The target is acetone carboxylase from Agrococcus casei, or possibly one domain of it.

Target sequence: MTMLGFGSTPTYPQCSKTACREEAKWVVNWRNPKIHDADRIKQWAACDDHRDELYDFVAARDFPVSITPFGIEVSEI

Starting nanobody, numbered sequentially along the chain: DVQLVESGGGLVQAGGSLRVSCAASGRTSRTAAMGWFRQAPGKEREFVAAIALLIHETYYADSVKGRFTISRDSAKNTVYLQMNSLKPEDTAVYYCAASLNIDLDYARRTSFYDYWGQGTQVTVSS

Backbone model:
């Protein structure tokens, strides 16, 4: 019997940052306009500790980027 | 303004193992991904493996999947390629490459990479 996954209770997604195993609370949404994949929105999951670092890493490349709470659908940025 | 130096190449018998290393120096804080390519005589440079540096994401060529492992030591700005179960067809010059681009969907393309090392020779004998 698993406490976290019992029945219909989902496993929370984990932060995408290398070596991090914290629960993700945020999504960093981004796309790469330089490679002409403009309709493709990529997503990184982030915990509170790594949210701003992941956002800033993308933003430093002048890529379109936004932060949303986990579970929010994003169709454009 | 990023320099890459490969090391660890050499001669190894078929079925053996070898680890090559790539040390990055210079203005490395903006580097988003690193990868390995190889080139055998008379062939084009081919993709081997790539690793994202900020998020846990790796990618392998089908010909090496299950035998090769790319890894990273973030404290040393060093990326490794562990090569197991080596075959004579793995004989090549192995090149380290680094990219400012975070989208590994394109990591198989040489044009994805902004910086290249000089290569290290790996020779697998029967």

All structures and binding outcomes here are predicted from models of the complex, not measured.

## Design 1

Ser29→Lys + Ile55→Leu + Asp103→Gly gives a much poorer predicted binder. In the template, the best design so far, Ser29 grazes target Phe57, Ile55 rests against target Ser16 and Trp44, and Asp103 forms a salt bridge with target Lys42. Glycine cannot make that bridge, but the variant has no reliable modeled placement, and no single replacement can be blamed.

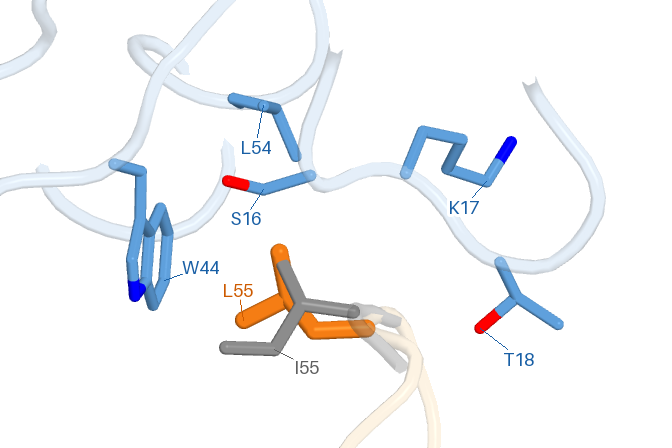
Ile55→Leu near target Ser16, Thr18 and Trp44, with the old side chain gray, the new one orange and target residues blue. The close-ups each come from a single predicted structure, whose polar contacts are dashed; the text follows the consensus of the predictions, so the two can differ.

## Design 2

Ile102→Arg is strongly disfavored by the calculation. Ile102, in CDR3, sits among target Trp30, Trp44, Phe57, Val58, Arg61 and Phe63. With arginine the complex cannot be modeled dependably, probably because a charge suits this largely hydrophobic pocket poorly.

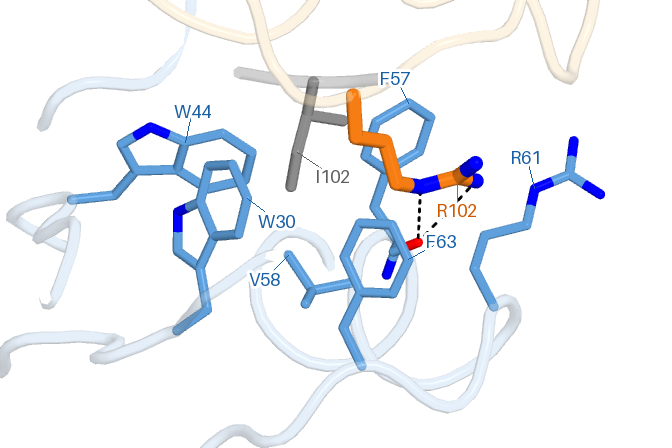
Ile102→Arg among target Trp30, Trp44, Phe57 and Phe63.

## Design 3

Leu53→Val is predicted to be beneficial and enters the template. Both side chains only brush target Thr18 from CDR2, while binder Leu100 and Ile102 lose contacts with target Arg61. The contacts do not explain the gain.

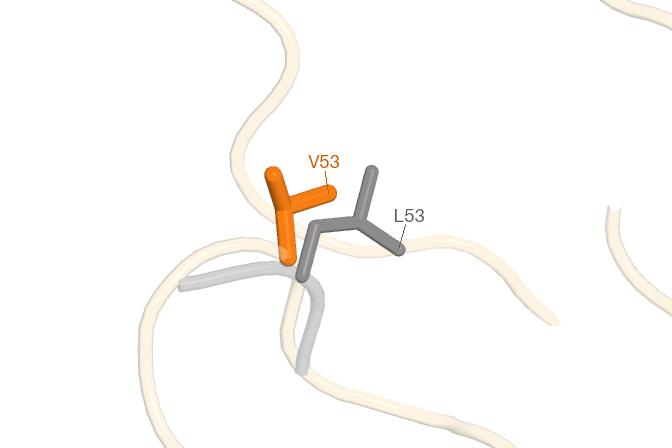
Leu53→Val, with no target residue close enough to be drawn.

## Design 4

Leu54→Phe is expected to reduce affinity. At this CDR2 position, both residues touch target Lys17, Glu53, Leu54 and Phe57 and hydrogen-bond to Thr18 through the backbone. The ring finds no new partner and may fit less comfortably. The contacts of binder Leu100 and Ile102 with target Arg61 return, without rescuing the design.

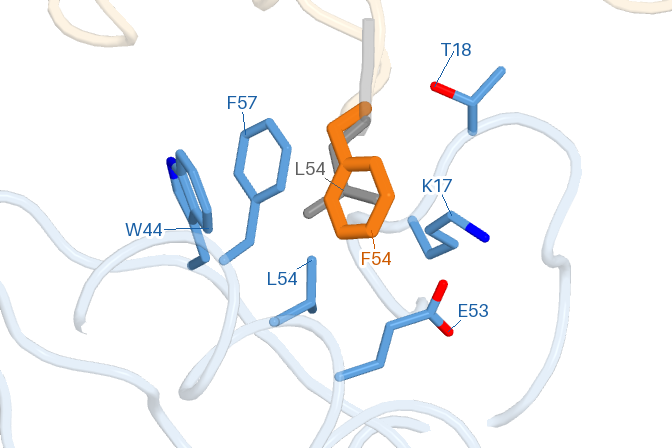
Leu54→Phe in the binder, beside target Lys17, Glu53, Leu54 and Phe57.

## Design 5

Asp103→Asn is predicted to be highly deleterious. In CDR3, the aspartate lies against target Trp30, hydrogen-bonds to Asn32 and pairs with Lys42. Asparagine is similar in size but uncharged, and leaves the binder's placement uncertain, suggesting that the negative charge matters.

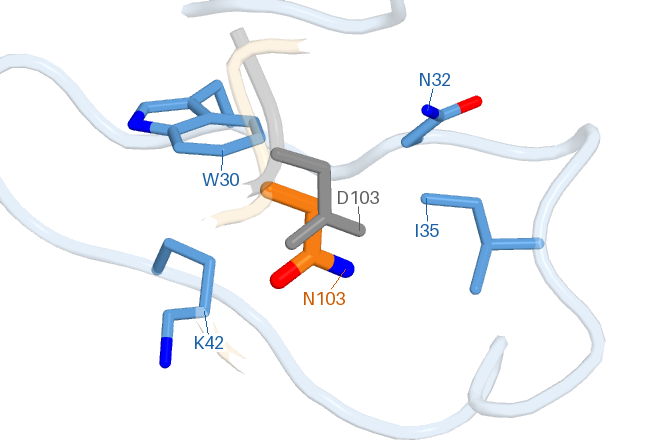
Asp103→Asn near target Trp30, Asn32 and Lys42.

## Design 6

Arg30→Ser is predicted to be neutral, so the template stands. This CDR1 residue loses a hydrogen bond to the backbone of target Ala60 but keeps its own backbone bond to target Arg61. The arginine side chain appears dispensable.

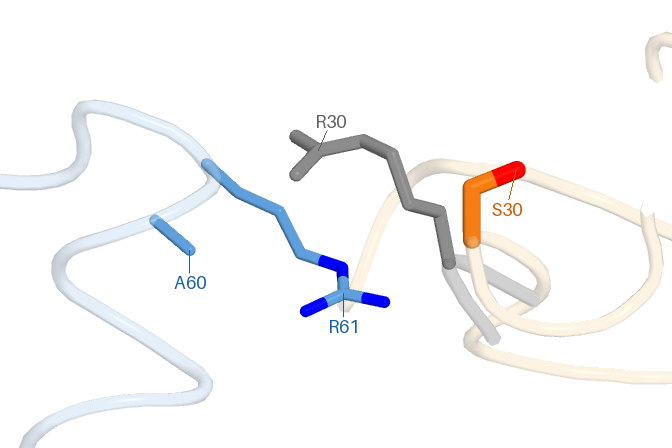
Arg30→Ser beside target Ala60 and Arg61.

## Design 7

Tyr106→Phe leaves predicted binding essentially unchanged and is not adopted. Either ring in CDR3 leans against target Ile35, so the hydroxyl seems to add little to this nonpolar contact.

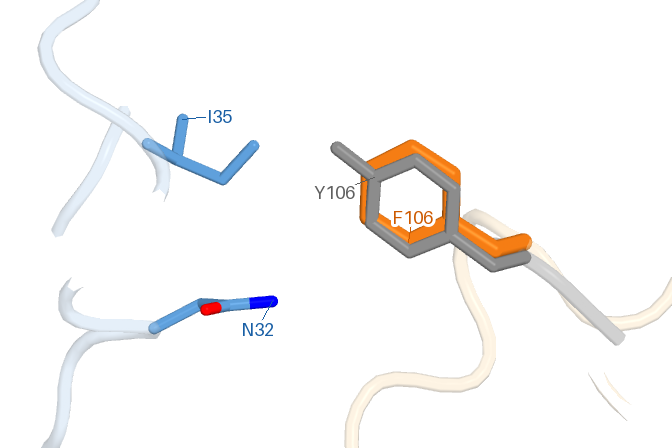
Tyr106→Phe near target Asn32 and Ile35.

## Design 8

Leu54→Ile yields a better predicted binder, which becomes the template. Isoleucine keeps leucine's contacts and backbone bonds to target Thr18, and also reaches target Trp44. Moving the branch closer to the backbone plausibly fills this site better without adding bulk.

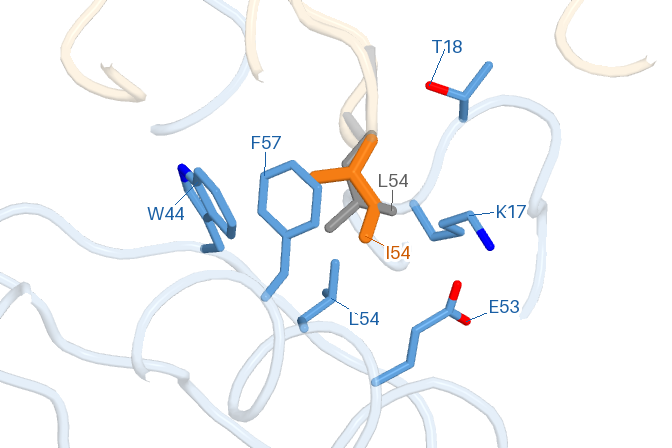
Leu54→Ile in the binder, near target Thr18, Trp44 and Phe57.

## Design 9

Ala32→Val + Ile55→Thr + Asn101→Glu is expected to reduce affinity sharply. The replacements enlarge a side chain resting on target Phe57, put a hydroxyl where isoleucine met target Trp44, and add a charge near target Phe63. Any of these could be costly in nonpolar surroundings, but the model gives no trustworthy arrangement to examine.

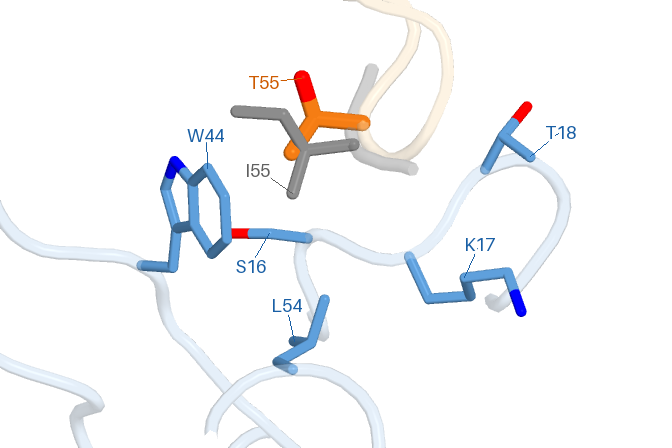
Ile55→Thr near target Ser16, Thr18 and Trp44.

## Design 10

The calculation strongly disfavors Ile55→Tyr. Like isoleucine, tyrosine touches target Ser16 and Trp44 and holds a backbone hydrogen bond to Thr18. The contacts therefore do not account for the loss, though the ring may be too bulky for this part of CDR2.

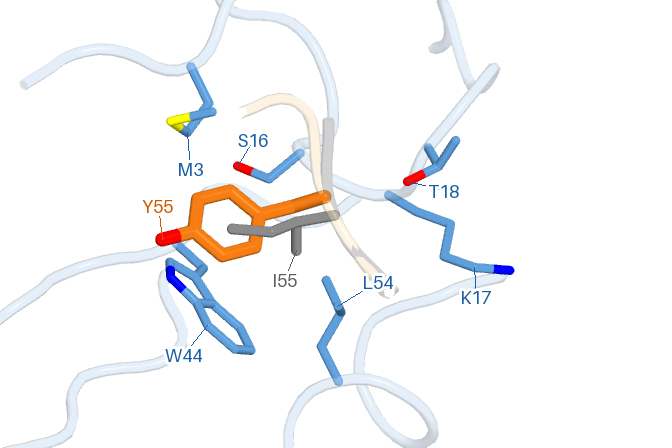
Ile55→Tyr near target Met3, Ser16 and Trp44.

## Design 11

Ile55→Val + Leu100→Asp + Asn101→Leu makes a poorer predicted binder. Valine preserves isoleucine's contacts, Asp100 gains a backbone hydrogen bond to target Arg61, and Leu101 loses a faint contact with target Phe63. Meanwhile, binder Ser29 and Thr31 lose their backbone bonds to Arg61, and binder Arg30 comes close to its like charge. This disturbance of CDR1 may outweigh gains such as a salt bridge from binder Asp105 to target Arg40.

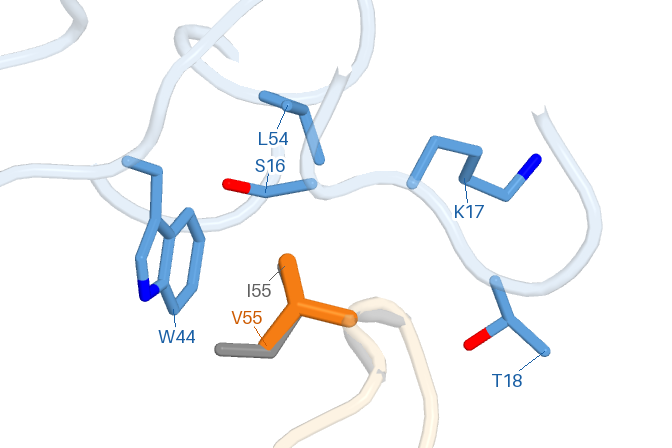
Ile55→Val near target Ser16, Thr18 and Trp44.

## Design 12

Ile54→Tyr is predicted to be very deleterious. Tyrosine keeps the backbone bonds to target Thr18 but loses touch with target Trp44 and Leu54. Binder Ser29 and Thr31 again lose their bonds to target Arg61. Together with the phenylalanine result, this suggests that the site prefers an aliphatic side chain to a ring.

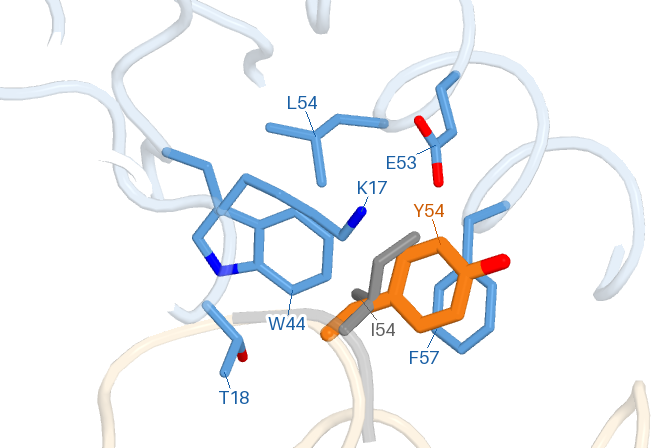
Ile54→Tyr near target Trp44, Leu54 and Phe57.

## Design 13

Ser29→Ala + Arg30→Ile + Ile102→Glu is a far poorer predicted binder than the template. Ala29 loses its backbone bond to target Arg61, and Ile30 lacks the bond to target Ala60. Glu102 forms a salt bridge with Arg61 but gives up target Phe57 and Val58, while binder Asp103 shifts from target Trp30 and Asn32 toward His36 and Arg40. A charge in the hydrophobic pocket is a likely cause, though it is not tested alone here.

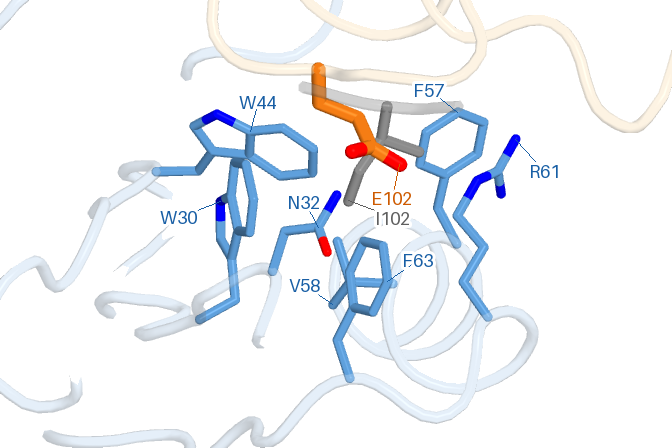
Ile102→Glu among target Trp30, Phe57, Val58 and Arg61.

## Design 14

Thr31→Val is neutral in the calculation, and threonine stays. This CDR1 residue bonds to target Arg61 through its backbone, which valine does equally well. New contacts elsewhere, including binder Ala32 with Arg61, bring no clear benefit.

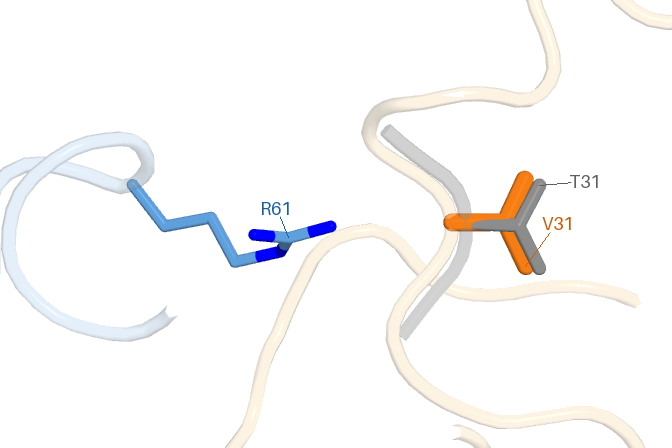
Thr31→Val beside target Arg61.

## Design 15

Ala32→Glu + Ile55→Phe + Asp103→Ser is expected to weaken binding greatly. It puts a charge by target Phe57 and a ring by Trp44, and removes the carboxylate that pairs with Lys42. No convincing complex emerges. The latter two replacements resemble Ile55→Tyr and Asp103→Asn, each costly alone, but their shares here are unknown.

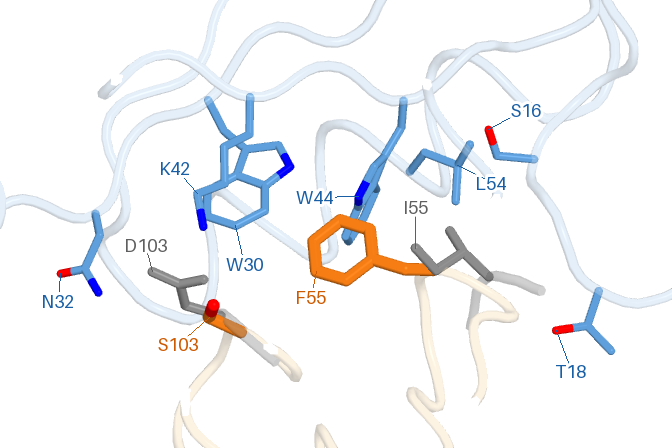
Ile55→Phe and Asp103→Ser laid onto the template's pose, near target Trp30, Lys42 and Trp44.

## Design 16

Ala32→Gly is predicted to be about neutral and is not kept. Without the methyl group, this CDR1 residue only skims target Phe57 and Arg61. Binder Leu100 and Ile102 gain contacts with Arg61 while Ser29 loses one, so the changes may offset each other.

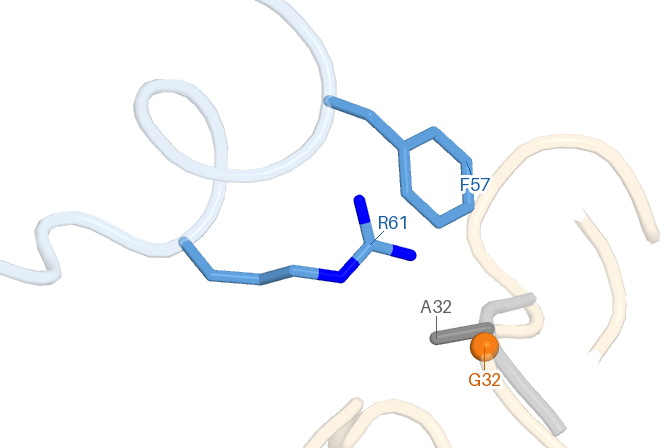
Ala32→Gly near target Phe57 and Arg61.

## Design 17

Ile102→Tyr is heavily disfavored by the calculation. Tyrosine touches all of isoleucine's partners and adds target Arg61, while binder Thr31 loses its backbone bond to that arginine. Touching more residues need not mean fitting better: the pocket probably accommodates a large ring with a polar tip poorly.

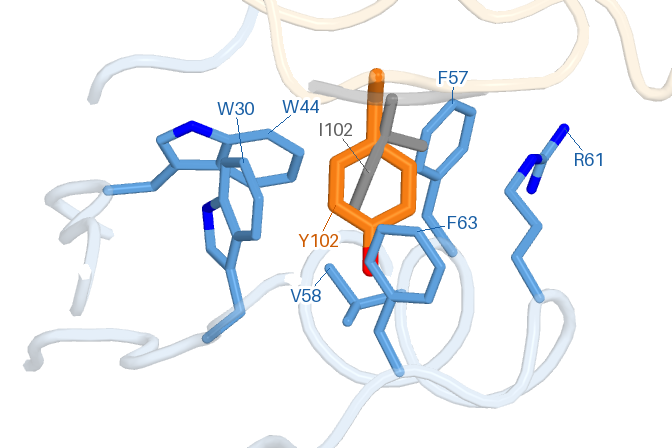
Ile102→Tyr among target Trp30, Trp44, Phe57 and Arg61.

## Design 18

Ile55→Val + His56→Arg + Thr58→Ile is expected to enhance affinity, and all three CDR2 replacements join the template. Val55 keeps isoleucine's contacts, and position 58 has no lasting target contact before or after. Arg56 retains histidine's backbone bond to target Ser16 and adds hydrogen bonds to the backbone of Cys15, Lys17 and Cys20. Binder Asp103 and Asp105 also gain salt bridges with target Arg40. Arginine's long reach and hydrogen-bond donors suit such a loop, but no design isolates its contribution.

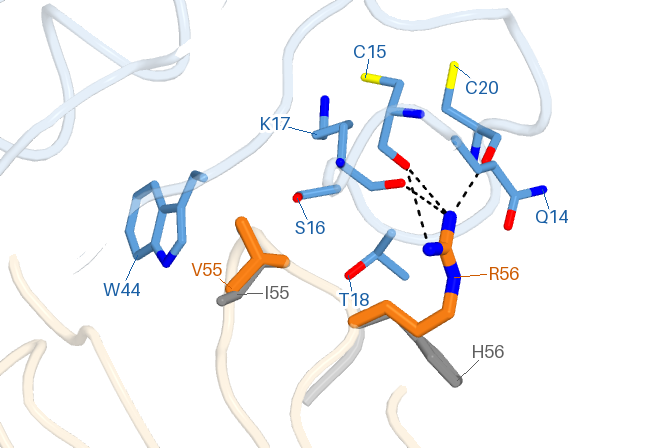
His56→Arg and Ile55→Val near target Cys15, Ser16, Lys17, Cys20 and Trp44.

## Design 19

Arg30→Tyr has little effect on predicted binding, and the template is retained. Like serine, tyrosine loses the bond to target Ala60 and keeps the backbone bond to Arg61, again suggesting that the main chain matters more here.

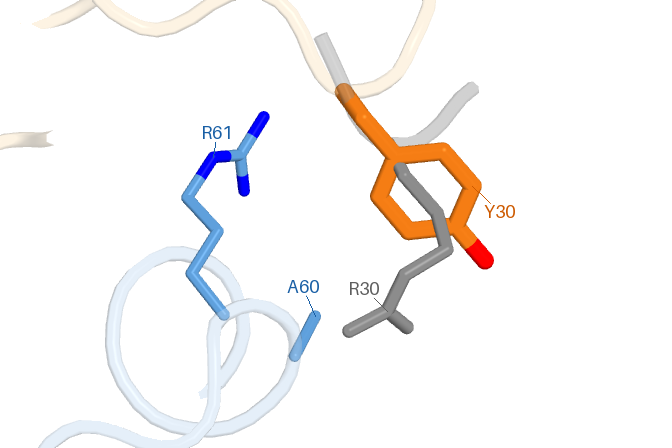
Arg30→Tyr beside target Ala60 and Arg61.

## What the predictions favor

The best overall is design 18, carrying Leu53→Val + Leu54→Ile + Ile55→Val + His56→Arg + Thr58→Ile. It is a far better predicted binder than the start, with a confidently modeled interface.

Final sequence: DVQLVESGGGLVQAGGSLRVSCAASGRTSRTAAMGWFRQAPGKEREFVAAIAVIVREIYYADSVKGRFTISRDSAKNTVYLQMNSLKPEDTAVYYCAASLNIDLDYARRTSFYDYWGQGTQVTVSS

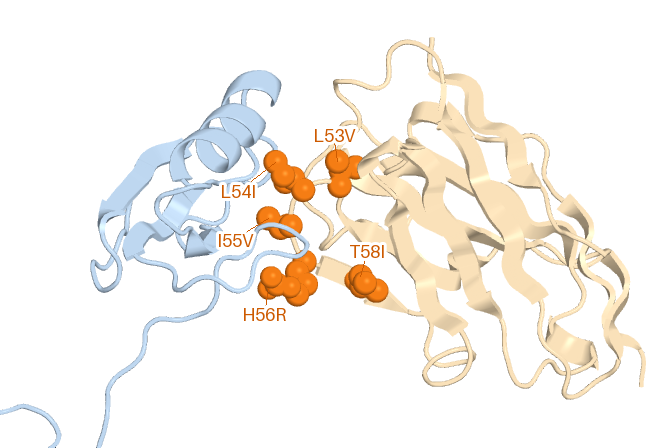
The final complex, with the target pale blue, the binder pale orange and side chains that differ from the start as orange spheres.

The predictions favor branched aliphatic side chains against the target's hydrophobic surface: isoleucine at binder position 102 among Trp30, Trp44, Phe57, Val58 and Phe63, isoleucine at 54 against Trp44 and Phe57, valine at 53, and valine or isoleucine at 55. CDR2 also holds the target loop from Cys15 to Cys20 through hydrogen bonds, with arginine a promising choice at 56.

Binder position 103 calls for a negative charge facing target Lys42 and Arg40, where Asp105 also forms salt bridges. CDR1 holds target Arg61 through its backbone and tolerates the single replacements tried at 30, 31 and 32, while either tyrosine or phenylalanine serves at 106.

The calculations argue against aromatic rings at binder positions 54, 55 and 102, a charge at 102, and removing the charge at 103.